Some protein surfaces offer a binder an easy greasy patch. This one does not. It is rich in lysine and arginine, with only a few acids among them and nonpolar side chains lying between the charges. A binder must offer negative charge where the surface is positive and positive charge where it is negative, and still bury enough nonpolar area to hold on. The surface belongs to a DUF3297 family protein from Variovorax sp., and the binder is an antibody Fv, a heavy-chain and a light-chain variable domain.

Target sequence: MTDAIERPPLPDHLSIDARSPHHVAAVFEHDIGIRFNGKDRTDVEEYCISEGWIKVPAGRALDRKGKPLLIKLKGRVEVFYR
Starting antibody, heavy chain and light chain: VH: QVQLVQSGAEVKKPGSSVKVSCKASGYYGYLNIIHWVRQAPGQGLEWMGWIIINEDHTQYNEKFKGRVTITADKSTSTAYMELSSLRSEDTAVYYCARQDDYGIYWGQGTTVTVSS VL: DIQMTQSPSSLSASVGDRVTITCKASQNIDSSLAWYQQKPGKAPKSLISSADYLQSGVPSRFSGSGSGTDFTLTISSLQPEDFATYFCQQYWDTPYTFGQGTKVEIK

Structure prediction before any mutation:
Amino acid sequence: MTDAIERPPLPDHLSIDARSPHHVAAVFEHDIGIRFNGKDRTDVEEYCISEGWIKVPAGRALDRKGKPLLIKLKGRVEVFYR
Amino acid sequence: QVQLVQSGAEVKKPGSSVKVSCKASGYYGYLNIIHWVRQAPGQGLEWMGWIIINEDHTQYNEKFKGRVTITADKSTSTAYMELSSLRSEDTAVYYCARQDDYGIYWGQGTTVTVSS
Amino acid sequence: DIQMTQSPSSLSASVGDRVTITCKASQNIDSSLAWYQQKPGKAPKSLISSADYLQSGVPSRFSGSGSGTDFTLTISSLQPEDFATYFCQQYWDTPYTFGQGTKVEIK
């Protein structure tokens, strides 16, 4: 079975947080790759291509609600399916 | 607890450059961000930029328009901030601050005086 | 840039008083706000992160509240060692920015 039609286009803005308005459940049925300033990253929790940033965990720090403390890194973002 | 020790006070002429060092007692854990923040006499605090040590990733406040360069030397656990084309309004105390998994820790500050 | 506006710019209070300092962000920063204490000639000291999370070693008389744009630092019973200037700081987006400060003077 070919899956070419079943992979939706990766959005400009995407979050892994299911509560985020930028969460698109369909894309997470696939393995998503992200490059930041030309380097592969596996720790990205949110990205925006047009605004040029990614959000990644700040070490192992958690906020009061048990979620990772995120930092926004500004740079060139490329996304793809693996 | 991390100790941060900065280089000594400097007196500079307008148009010159200054390079301030910030030595940590060690970089441990997974997160090591060194921030640079300045405070002009009687003024508030101003973020200049950061370096994320493990990633050699820098990010700058655009206010400085490329006059600031932040670097680090892992072998000596030392971060540096260089500010070029100095002006009298660059007279300030310059702080480094290390952010890790548990908090943020400040150096003692380095006074830079720019006078004509 | 996100502007941080503190009020009041200064206040005088007696030992034992409840002191409240406010900080307003020019846009929604969720809870990405820190509070610092700075004494004359010293580097800032972190008091609170994430709007309400008290840092290790900070006395329990300090507390923070708020989210979105409006934030409050409270000292429940002012002590002589609390004479200082207090700053809020947003870390939602770079450049990180600080409030102008609130000077607390002990009568």
């Amino acid at each position: 079975m070919t899956d070419a039609i079943e992979r939706p286009p990766l959005p400009d803005h995407l979050s892994i947080d299911a509560r985020s308005p930028h969460h698109v459940a369909a894309v997470f049925e696939h393995d998503i790759g992200i490059r930041f300033n030309g380097k592969d990253r596996t720790d990205v929790e949110e990205y925006c291509i047009s605004e040029g940033w990614i959000k990644v965990p700040a070490g192992r720090a958690l906020d009061r609600k048990g979620k990772p403390l995120l930092i926004k890194l500004k740079g060139r973002v490329e996304v793809f399916y693996r | 607890q991390v100790q941060l020790v900065q280089s000594g006070a400097e007196v500079k002429k307008p148009g010159s450059s200054v390079k301030v060092s910030c030595k940590a007692s060690g970089y441990y854990g997974y997160l090591n961000i060194i921030h640079w923040v300045r405070q002009a006499p009687g003024q508030g605090l101003e973020w200049m930029g950061w370096i994320i040590i493990n990633e050699d990733h820098t990010q700058y406040n655009e206010k400085f328009k490329g006059r600031v360069t932040i670097t680090a030397d892992k072998s000596t656990s030392t971060a540096y901030m260089e500010l070029s084309s100095l002006r009298s309004e660059d007279t300030a105390v310059y702080y480094c601050a290390r952010q890790d998994d548990y908090g943020i820790y400040w150096g003692q500050g380095t006074t830079v005086t720019v006078s004509s | 840039d996100i502007q941080m506006t503190q009020s009041p710019s200064s206040l005088s209070a007696s030992v034992g008083d409840r002191v409240t300092i406010t900080c307003k962000a020019s846009q929604n920063i969720d809870s990405s706000l820190a509070w610092y204490q700075q004494k004359p000639g010293k580097a800032p000291k972190s008091l609170i992160s994430s709007a309400d999370y008290l840092q290790s070693g900070v006395p329990s008389r300090f507390s923070g509240s708020g989210s979105g744009t409006d934030f409050t630092l409270t000292i429940s019973s002012l002590q002589p060692e609390d004479f200082a200037t207090y700053f809020c700081q947003q870390y939602w987006d770079t450049p990180y920015t600080f409030g102008q400060g609130t000077k607390v003077e002990i009568k």

Residues are numbered sequentially along each chain. Every structure and every change in binding described here was computed, not measured.

In the starting model, heavy-chain E55 forms a salt bridge with the target's R41, while light-chain D93 does the same with K72 and K74, and light-chain D52 with R64. Heavy-chain W50 and H57 pack on L73, and H57 also reaches F36. Heavy-chain Y30 hydrogen-bonds to R60. This design is the first reference; each step changes one or two residues of the current reference.

The first step joins heavy-chain E55L + light-chain Y96H. In this variant, the bond with the target is predicted to be weaker than in the reference, which stays. E55, in CDR-H2, pairs with R41 but also sits near the like-charged D43; L55 only grazes R41 and L73. In CDR-L3, Y96 has a slight contact with I71, and H96 has none. Y30 also loses its hydrogen bond to R60. Leucine has no charge to offer R41, which probably contributes.

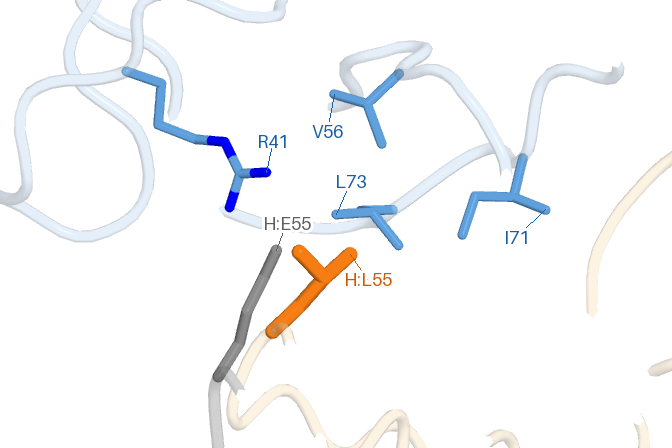
Heavy-chain E55L, with the old side chain in gray, the new one in orange and the target's R41, V56, I71 and L73 in blue. Throughout, dashed lines are the polar contacts of just the one model drawn; the discussion ignores those that don't recur across predictions.

If the binder is given heavy-chain D101W + light-chain D93Q, it will likely bind the target much worse, so the reference is unchanged. D101, in CDR-H3, lightly touches A58, G59, R60 and A61, and D93 holds K72 and K74. The model finds no trustworthy placement for either new side chain, so contacts cannot explain the drop. Glutamine's lack of charge may be part of it.

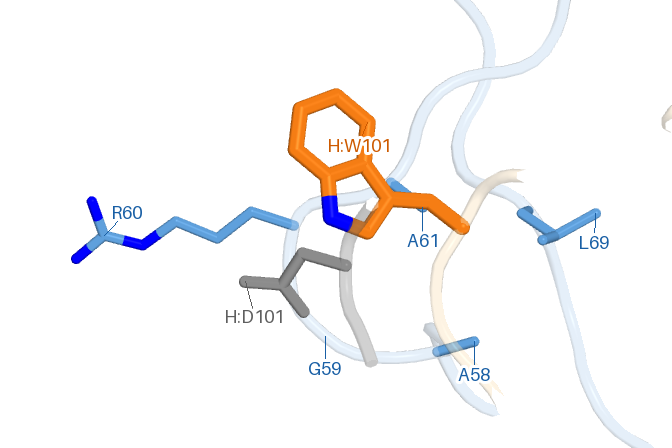
Heavy-chain D101W, laid onto the earlier design's pose, near the target's A58, G59, R60, A61 and L69.

Bearing heavy-chain Y30R + E55L, the binder is predicted to bind the target less strongly than the reference, and neither change is kept. R30, in CDR-H1, still packs on R60, but the tyrosine's hydrogen bond is gone and two positive charges now lie close together. L55 again gives up the salt bridge with R41. A likely reason is that both substitutions leave charge on the target poorly matched, though their shares cannot be separated.

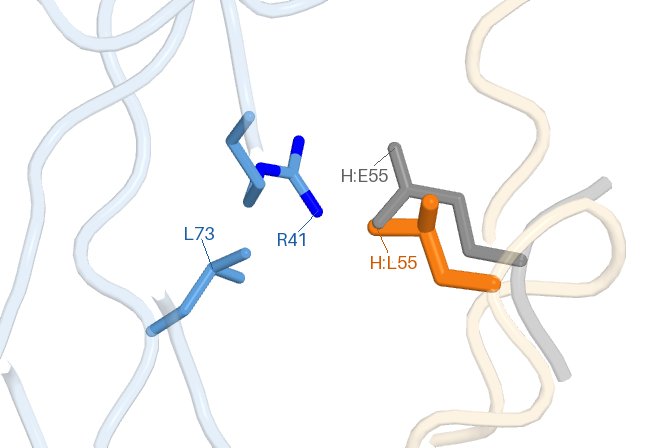
Heavy-chain E55L in the variant that also carries Y30R, with the target's R41 and L73.

The next step changes heavy-chain Y30 alone, to histidine. In silico, the affinity of the Y30H variant is about on par with that of the reference, which is retained. H30 loses the hydrogen bond to R60 but still packs on it. Histidine is also aromatic, which may be why the exchange costs so little.

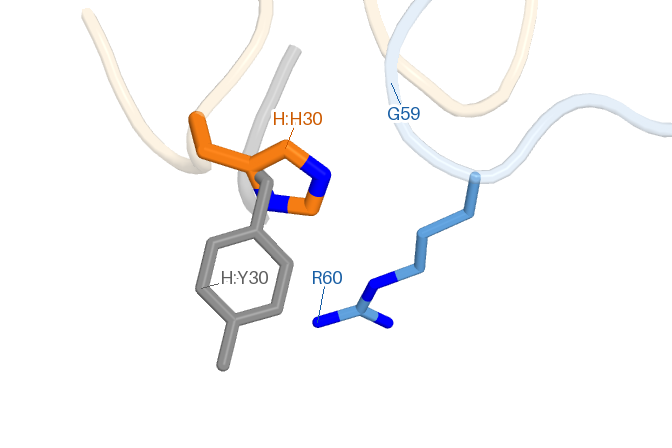
Heavy-chain Y30H beside the target's G59 and R60.

In the light-chain D52R + Y96P variant, the bond with the target is predicted to be far weaker than in the reference, which stands. D52, in CDR-L2, packs on R64 and forms a salt bridge with it, while Y96 lightly touches I71. The variant's interface is not modelled reliably, so its new contacts are unknown. Putting arginine where an acid faced R64 would plausibly turn attraction into repulsion, but the proline may be just as much to blame.

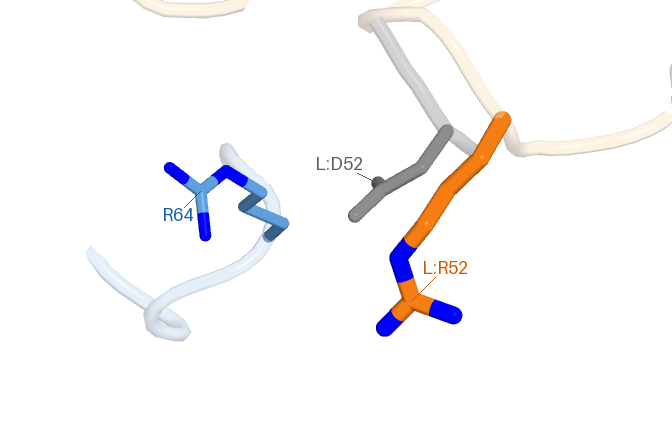
Light-chain D52R near the target's R64.

If the binder is given heavy-chain E55F + light-chain D93E, it will likely bind the target much worse, and the reference carries on unchanged. E55 and D93 supply the salt bridges to R41 and to K72 and K74. Again the model gives no dependable position for either replacement. Phenylalanine cannot pair with R41, a probable cost; glutamate keeps the charge of D93 on a longer side chain, and its effect cannot be told apart here.

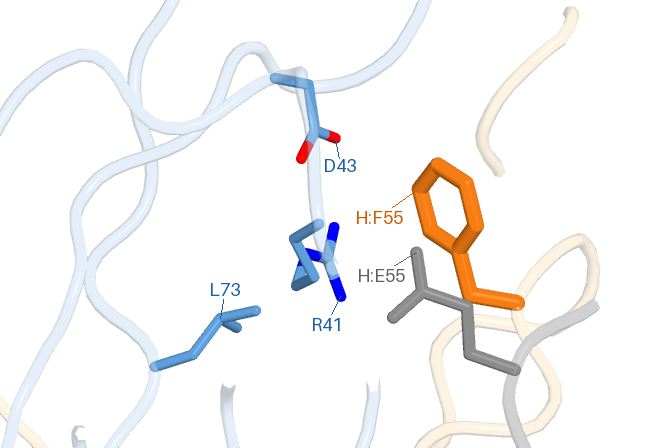
Heavy-chain E55F near the target's R41, D43 and L73.

Bearing light-chain S50M + D93T, the binder is predicted to bind the target less strongly than the reference, so both changes are dropped. S50, in CDR-L2, merely brushes D63, whereas M50 packs on L62, D63 and L69, and light-chain Y91 also gains packing on L69. T93, however, packs on K72 without the salt bridges to K72 and K74, and heavy-chain Y30 loses its hydrogen bond to R60. The added nonpolar contact apparently does not repay the lost charge pairing.

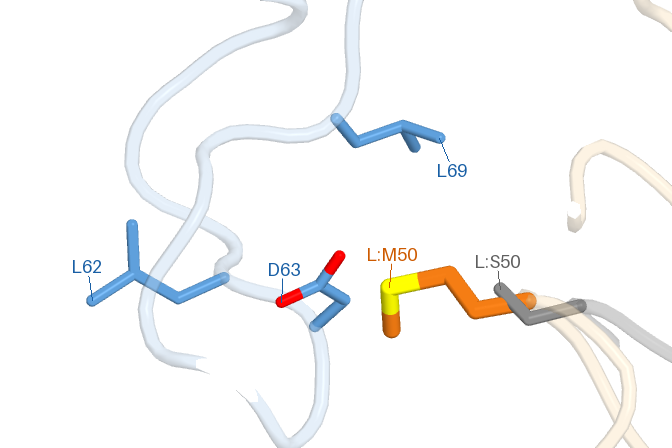
Light-chain S50M with the target's L62, D63 and L69.

Light-chain D93N + Y96F comes next. In silico, the variant's affinity declines relative to the reference, which remains in place. N93 makes only a slight contact with K72 where D93 had bridged K72 and K74, and F96 no longer touches I71 steadily. Asparagine is close to aspartate in size but uncharged, so the missing charge is a reasonable suspect.

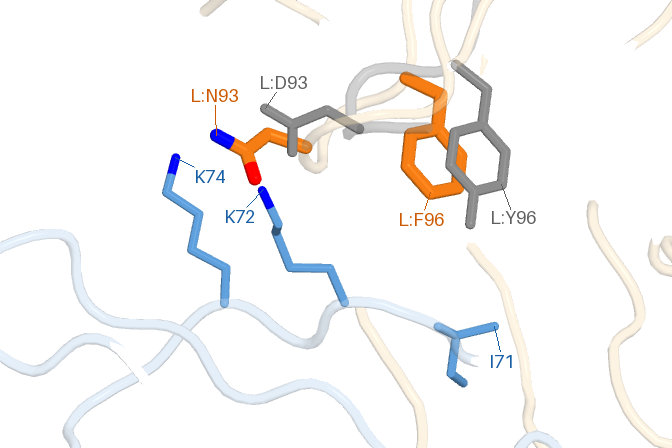
Light-chain D93N and Y96F with the target's I71, K72 and K74.

In the light-chain Y96G variant, the bond with the target is predicted to be weaker than in the reference, and the tyrosine is kept. This time Y96 changes alone. Its slight contact with I71 disappears, which seems a small loss for the result. Glycine removes the whole side chain and makes the backbone more flexible, so the loop itself may be less well held.

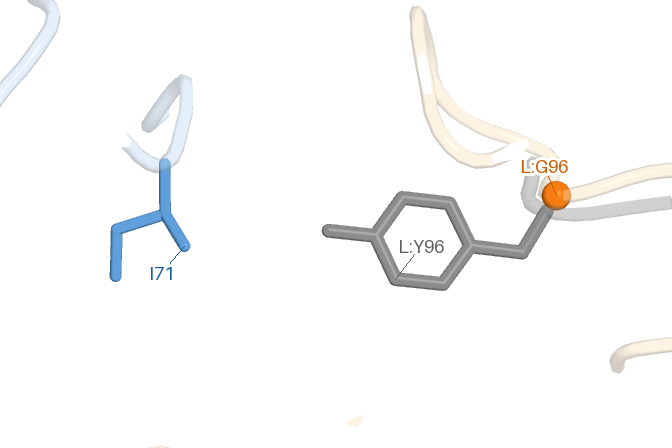
Light-chain Y96G near the target's I71.

If the binder is given heavy-chain I104L, it will likely bind the target better, and this variant becomes the new reference. Residue 104, in CDR-H3, has no steady contact with the target before or after. The changes lie elsewhere: Y30 leaves R60 to hydrogen-bond to and pack on D43, W50 gains packing on I71, and L31 loses its packing on A58. The swap keeps a nonpolar side chain of similar size but different shape, which may subtly resettle the loops; the contacts alone do not prove it.

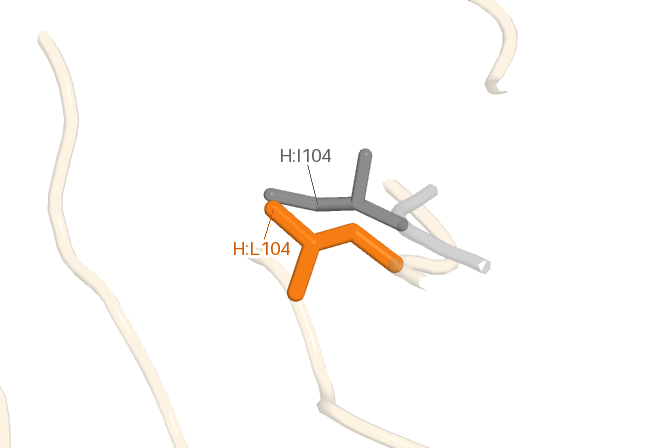
Heavy-chain I104L, with no target residue close enough to be drawn.

Bearing heavy-chain Y30N + light-chain T94Q, the binder is predicted to bind the target less strongly than the new reference, so neither is adopted. N30 gives up D43 and only grazes R60, although L31 regains packing on A58. In CDR-L3, T94 hydrogen-bonds to K74 through its backbone and makes a further hydrogen bond to that residue; Q94 instead bonds to the backbone of K72 and packs on K74. Asparagine's smaller, nonaromatic side chain may suit position 30 less well, but the two changes are not separated.

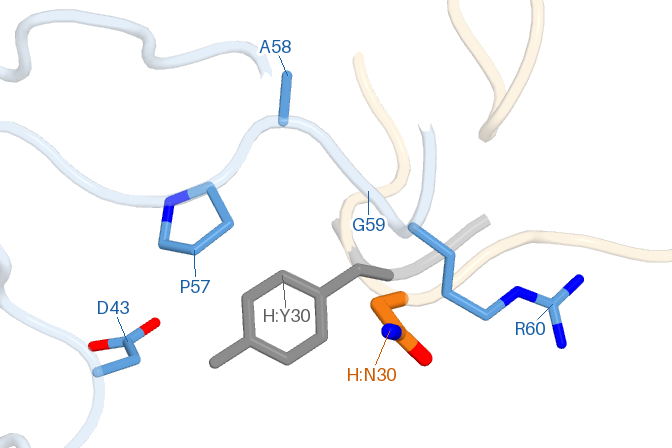
Heavy-chain Y30N with the target's D43, P57, A58, G59 and R60.

The next step pairs heavy-chain Y30R + H57Y. In silico, the variant's affinity improves over the reference, and both substitutions are carried forward. R30 forms a salt bridge with D43, packs on D43, P57 and G59, and hydrogen-bonds to the backbone of P57, despite lying near R41. Y57, in CDR-H2, keeps the packing on F36 and L73 and adds a hydrogen bond to the backbone of K74, replacing one from Q59. D101 also gains contact with A61. Arginine's charge now plausibly finds its match in D43, but the credit is shared.

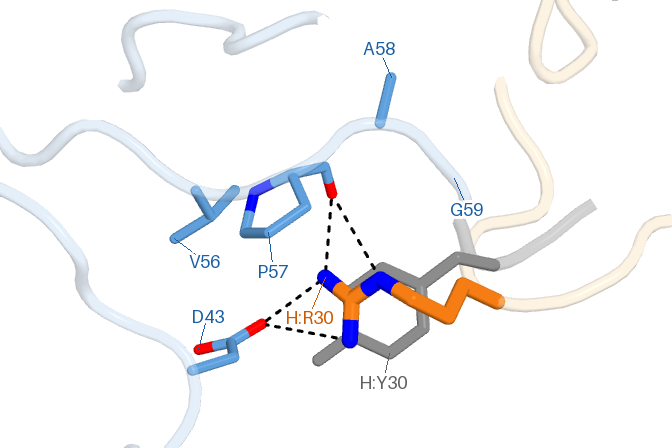
Heavy-chain Y30R with the target's D43, V56, P57, A58 and G59.

In the heavy-chain L31V variant, the bond with the target is predicted to be weaker than in the reference, which keeps its leucine. L31, in CDR-H1, lightly touches V56, P57, A58 and I71; V31 touches only A58. Neighboring R30 also loses its salt bridge to D43. Valine's shorter side chain probably reaches less of this nonpolar patch.

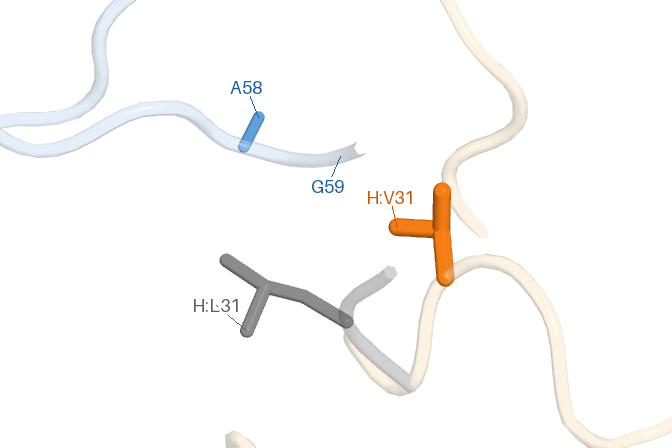
Heavy-chain L31V, with the old binder laid onto the new pose, near the target's A58 and G59.

If the binder is given heavy-chain L31K + I33D, it will likely bind the target much worse, and the reference stays as it is. K31 gains a salt bridge with D43 but lies near R41, while R30 loses its packing on D43 and its hydrogen bond to the backbone of P57. D33 drops the slight contact that I33 had with I71. Placing charged side chains where nonpolar ones met a nonpolar patch is a likely cost.

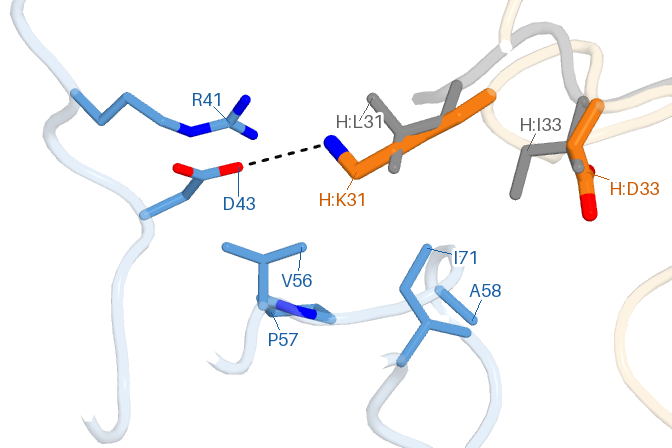
Heavy-chain L31K and I33D with the target's R41, D43, V56, P57, A58 and I71.

Bearing heavy-chain R30H + light-chain Y91D, the binder is predicted to bind the target less strongly than the reference, so R30 and Y91 remain. H30 makes no steady contact, losing the salt bridge to D43, and D91 no longer packs on L69. Heavy-chain I52 also loses L73, and D101 loses its packing on G59 and its hydrogen bond to the backbone of R60. Losing arginine's pairing with D43 probably hurts, though Y91D may share the blame.

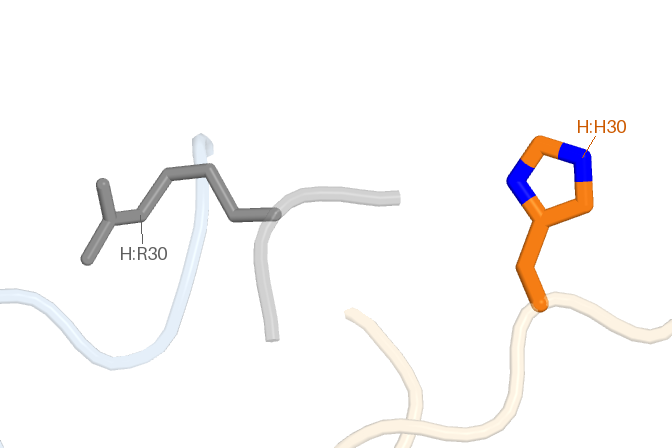
Heavy-chain R30H, with the old binder laid onto the new pose and no target residue close enough to be drawn.

Heavy-chain Y57F + light-chain Y91A follows. In silico, the variant's affinity is about on par with the reference, which is kept. F57 still packs on F36 and L73 but cannot make the tyrosine's hydrogen bond to the backbone of K74; Q59 makes one there instead. A91 loses the packing on L69. The retained aromatic ring at 57 may explain much of the tolerance.

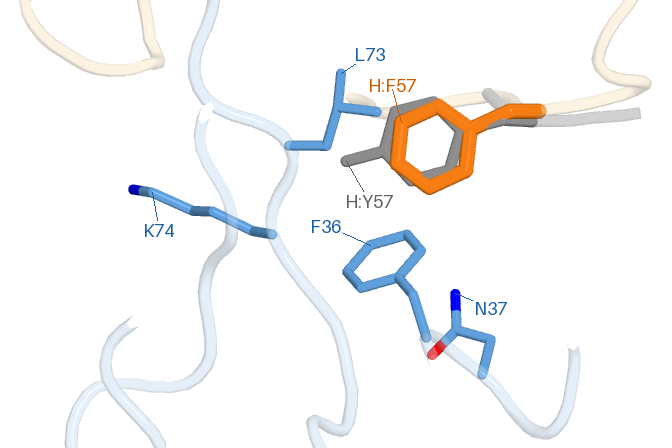
Heavy-chain Y57F with the target's F36, N37, L73 and K74.

In the heavy-chain D100I + Y102M variant, the bond with the target is predicted to be stronger than in the reference, and the variant replaces it. Both residues lie in CDR-H3. Residue 100 has no steady target contact in either form. Y102 packs on A61, whereas M102 packs on L62, D63 and L69. Methionine's flexible, nonpolar side chain plausibly suits the two leucines, but D100I is not tested apart from it.

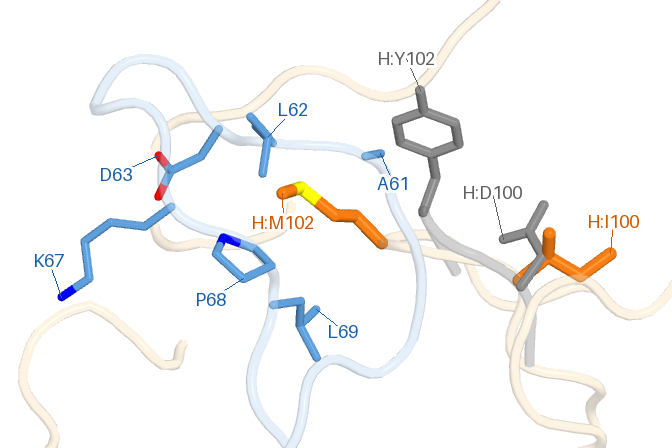
Heavy-chain D100I and Y102M with the target's A61, L62, D63, K67, P68 and L69.

The steps end here, and this last variant is the overall best. It carries heavy-chain Y30R, H57Y, D100I, Y102M and I104L, with the light chain unchanged, and its predicted binding is far stronger than that of the starting design.

Final antibody, heavy chain and light chain: VH: QVQLVQSGAEVKKPGSSVKVSCKASGYYGRLNIIHWVRQAPGQGLEWMGWIIINEDYTQYNEKFKGRVTITADKSTSTAYMELSSLRSEDTAVYYCARQIDMGLYWGQGTTVTVSS VL: DIQMTQSPSSLSASVGDRVTITCKASQNIDSSLAWYQQKPGKAPKSLISSADYLQSGVPSRFSGSGSGTDFTLTISSLQPEDFATYFCQQYWDTPYTFGQGTKVEIK

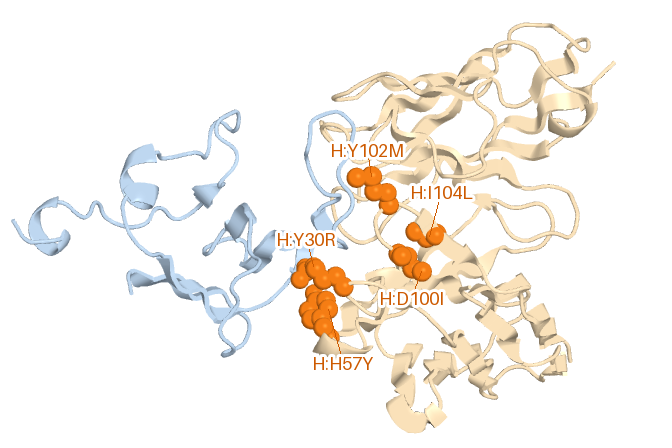
The whole final complex, with the target in pale blue, the binder in pale orange and the side chains that differ from the start as orange spheres.

What does this target want from a binder? The predictions favor matched charge at the edges and nonpolar packing between. On the heavy chain, E55 faces R41, and leucine or phenylalanine there always accompanies weaker predicted binding, though never as the only change. On the light chain, D93 faces K72 and K74. Glutamine, glutamate, threonine and asparagine all appear in weaker variants, again always with a partner, so an aspartate is the safest choice rather than a proven need. D52 opposite R64 looks worth keeping on the same terms.

Heavy-chain position 30 depends on its surroundings. Arginine appears in a weaker variant when it lies by R60, and in a stronger one when it reaches D43. Position 57 favors an aromatic side chain against F36 and L73, with the tyrosine's hydroxyl apparently dispensable. Leucine at 31 is better than valine, and lysine there, together with I33D, fares much worse. Methionine at 102 appears to suit L62 and L69.

Light-chain Y96 deserves care: glycine alone weakens predicted binding, although the tyrosine barely meets the target. Heavy-chain I104L teaches the converse, that a residue without contact can still improve the prediction. What to avoid, then, is leaving the target's charges unpaired, setting like charges together, or trading an established salt bridge for a little extra nonpolar contact.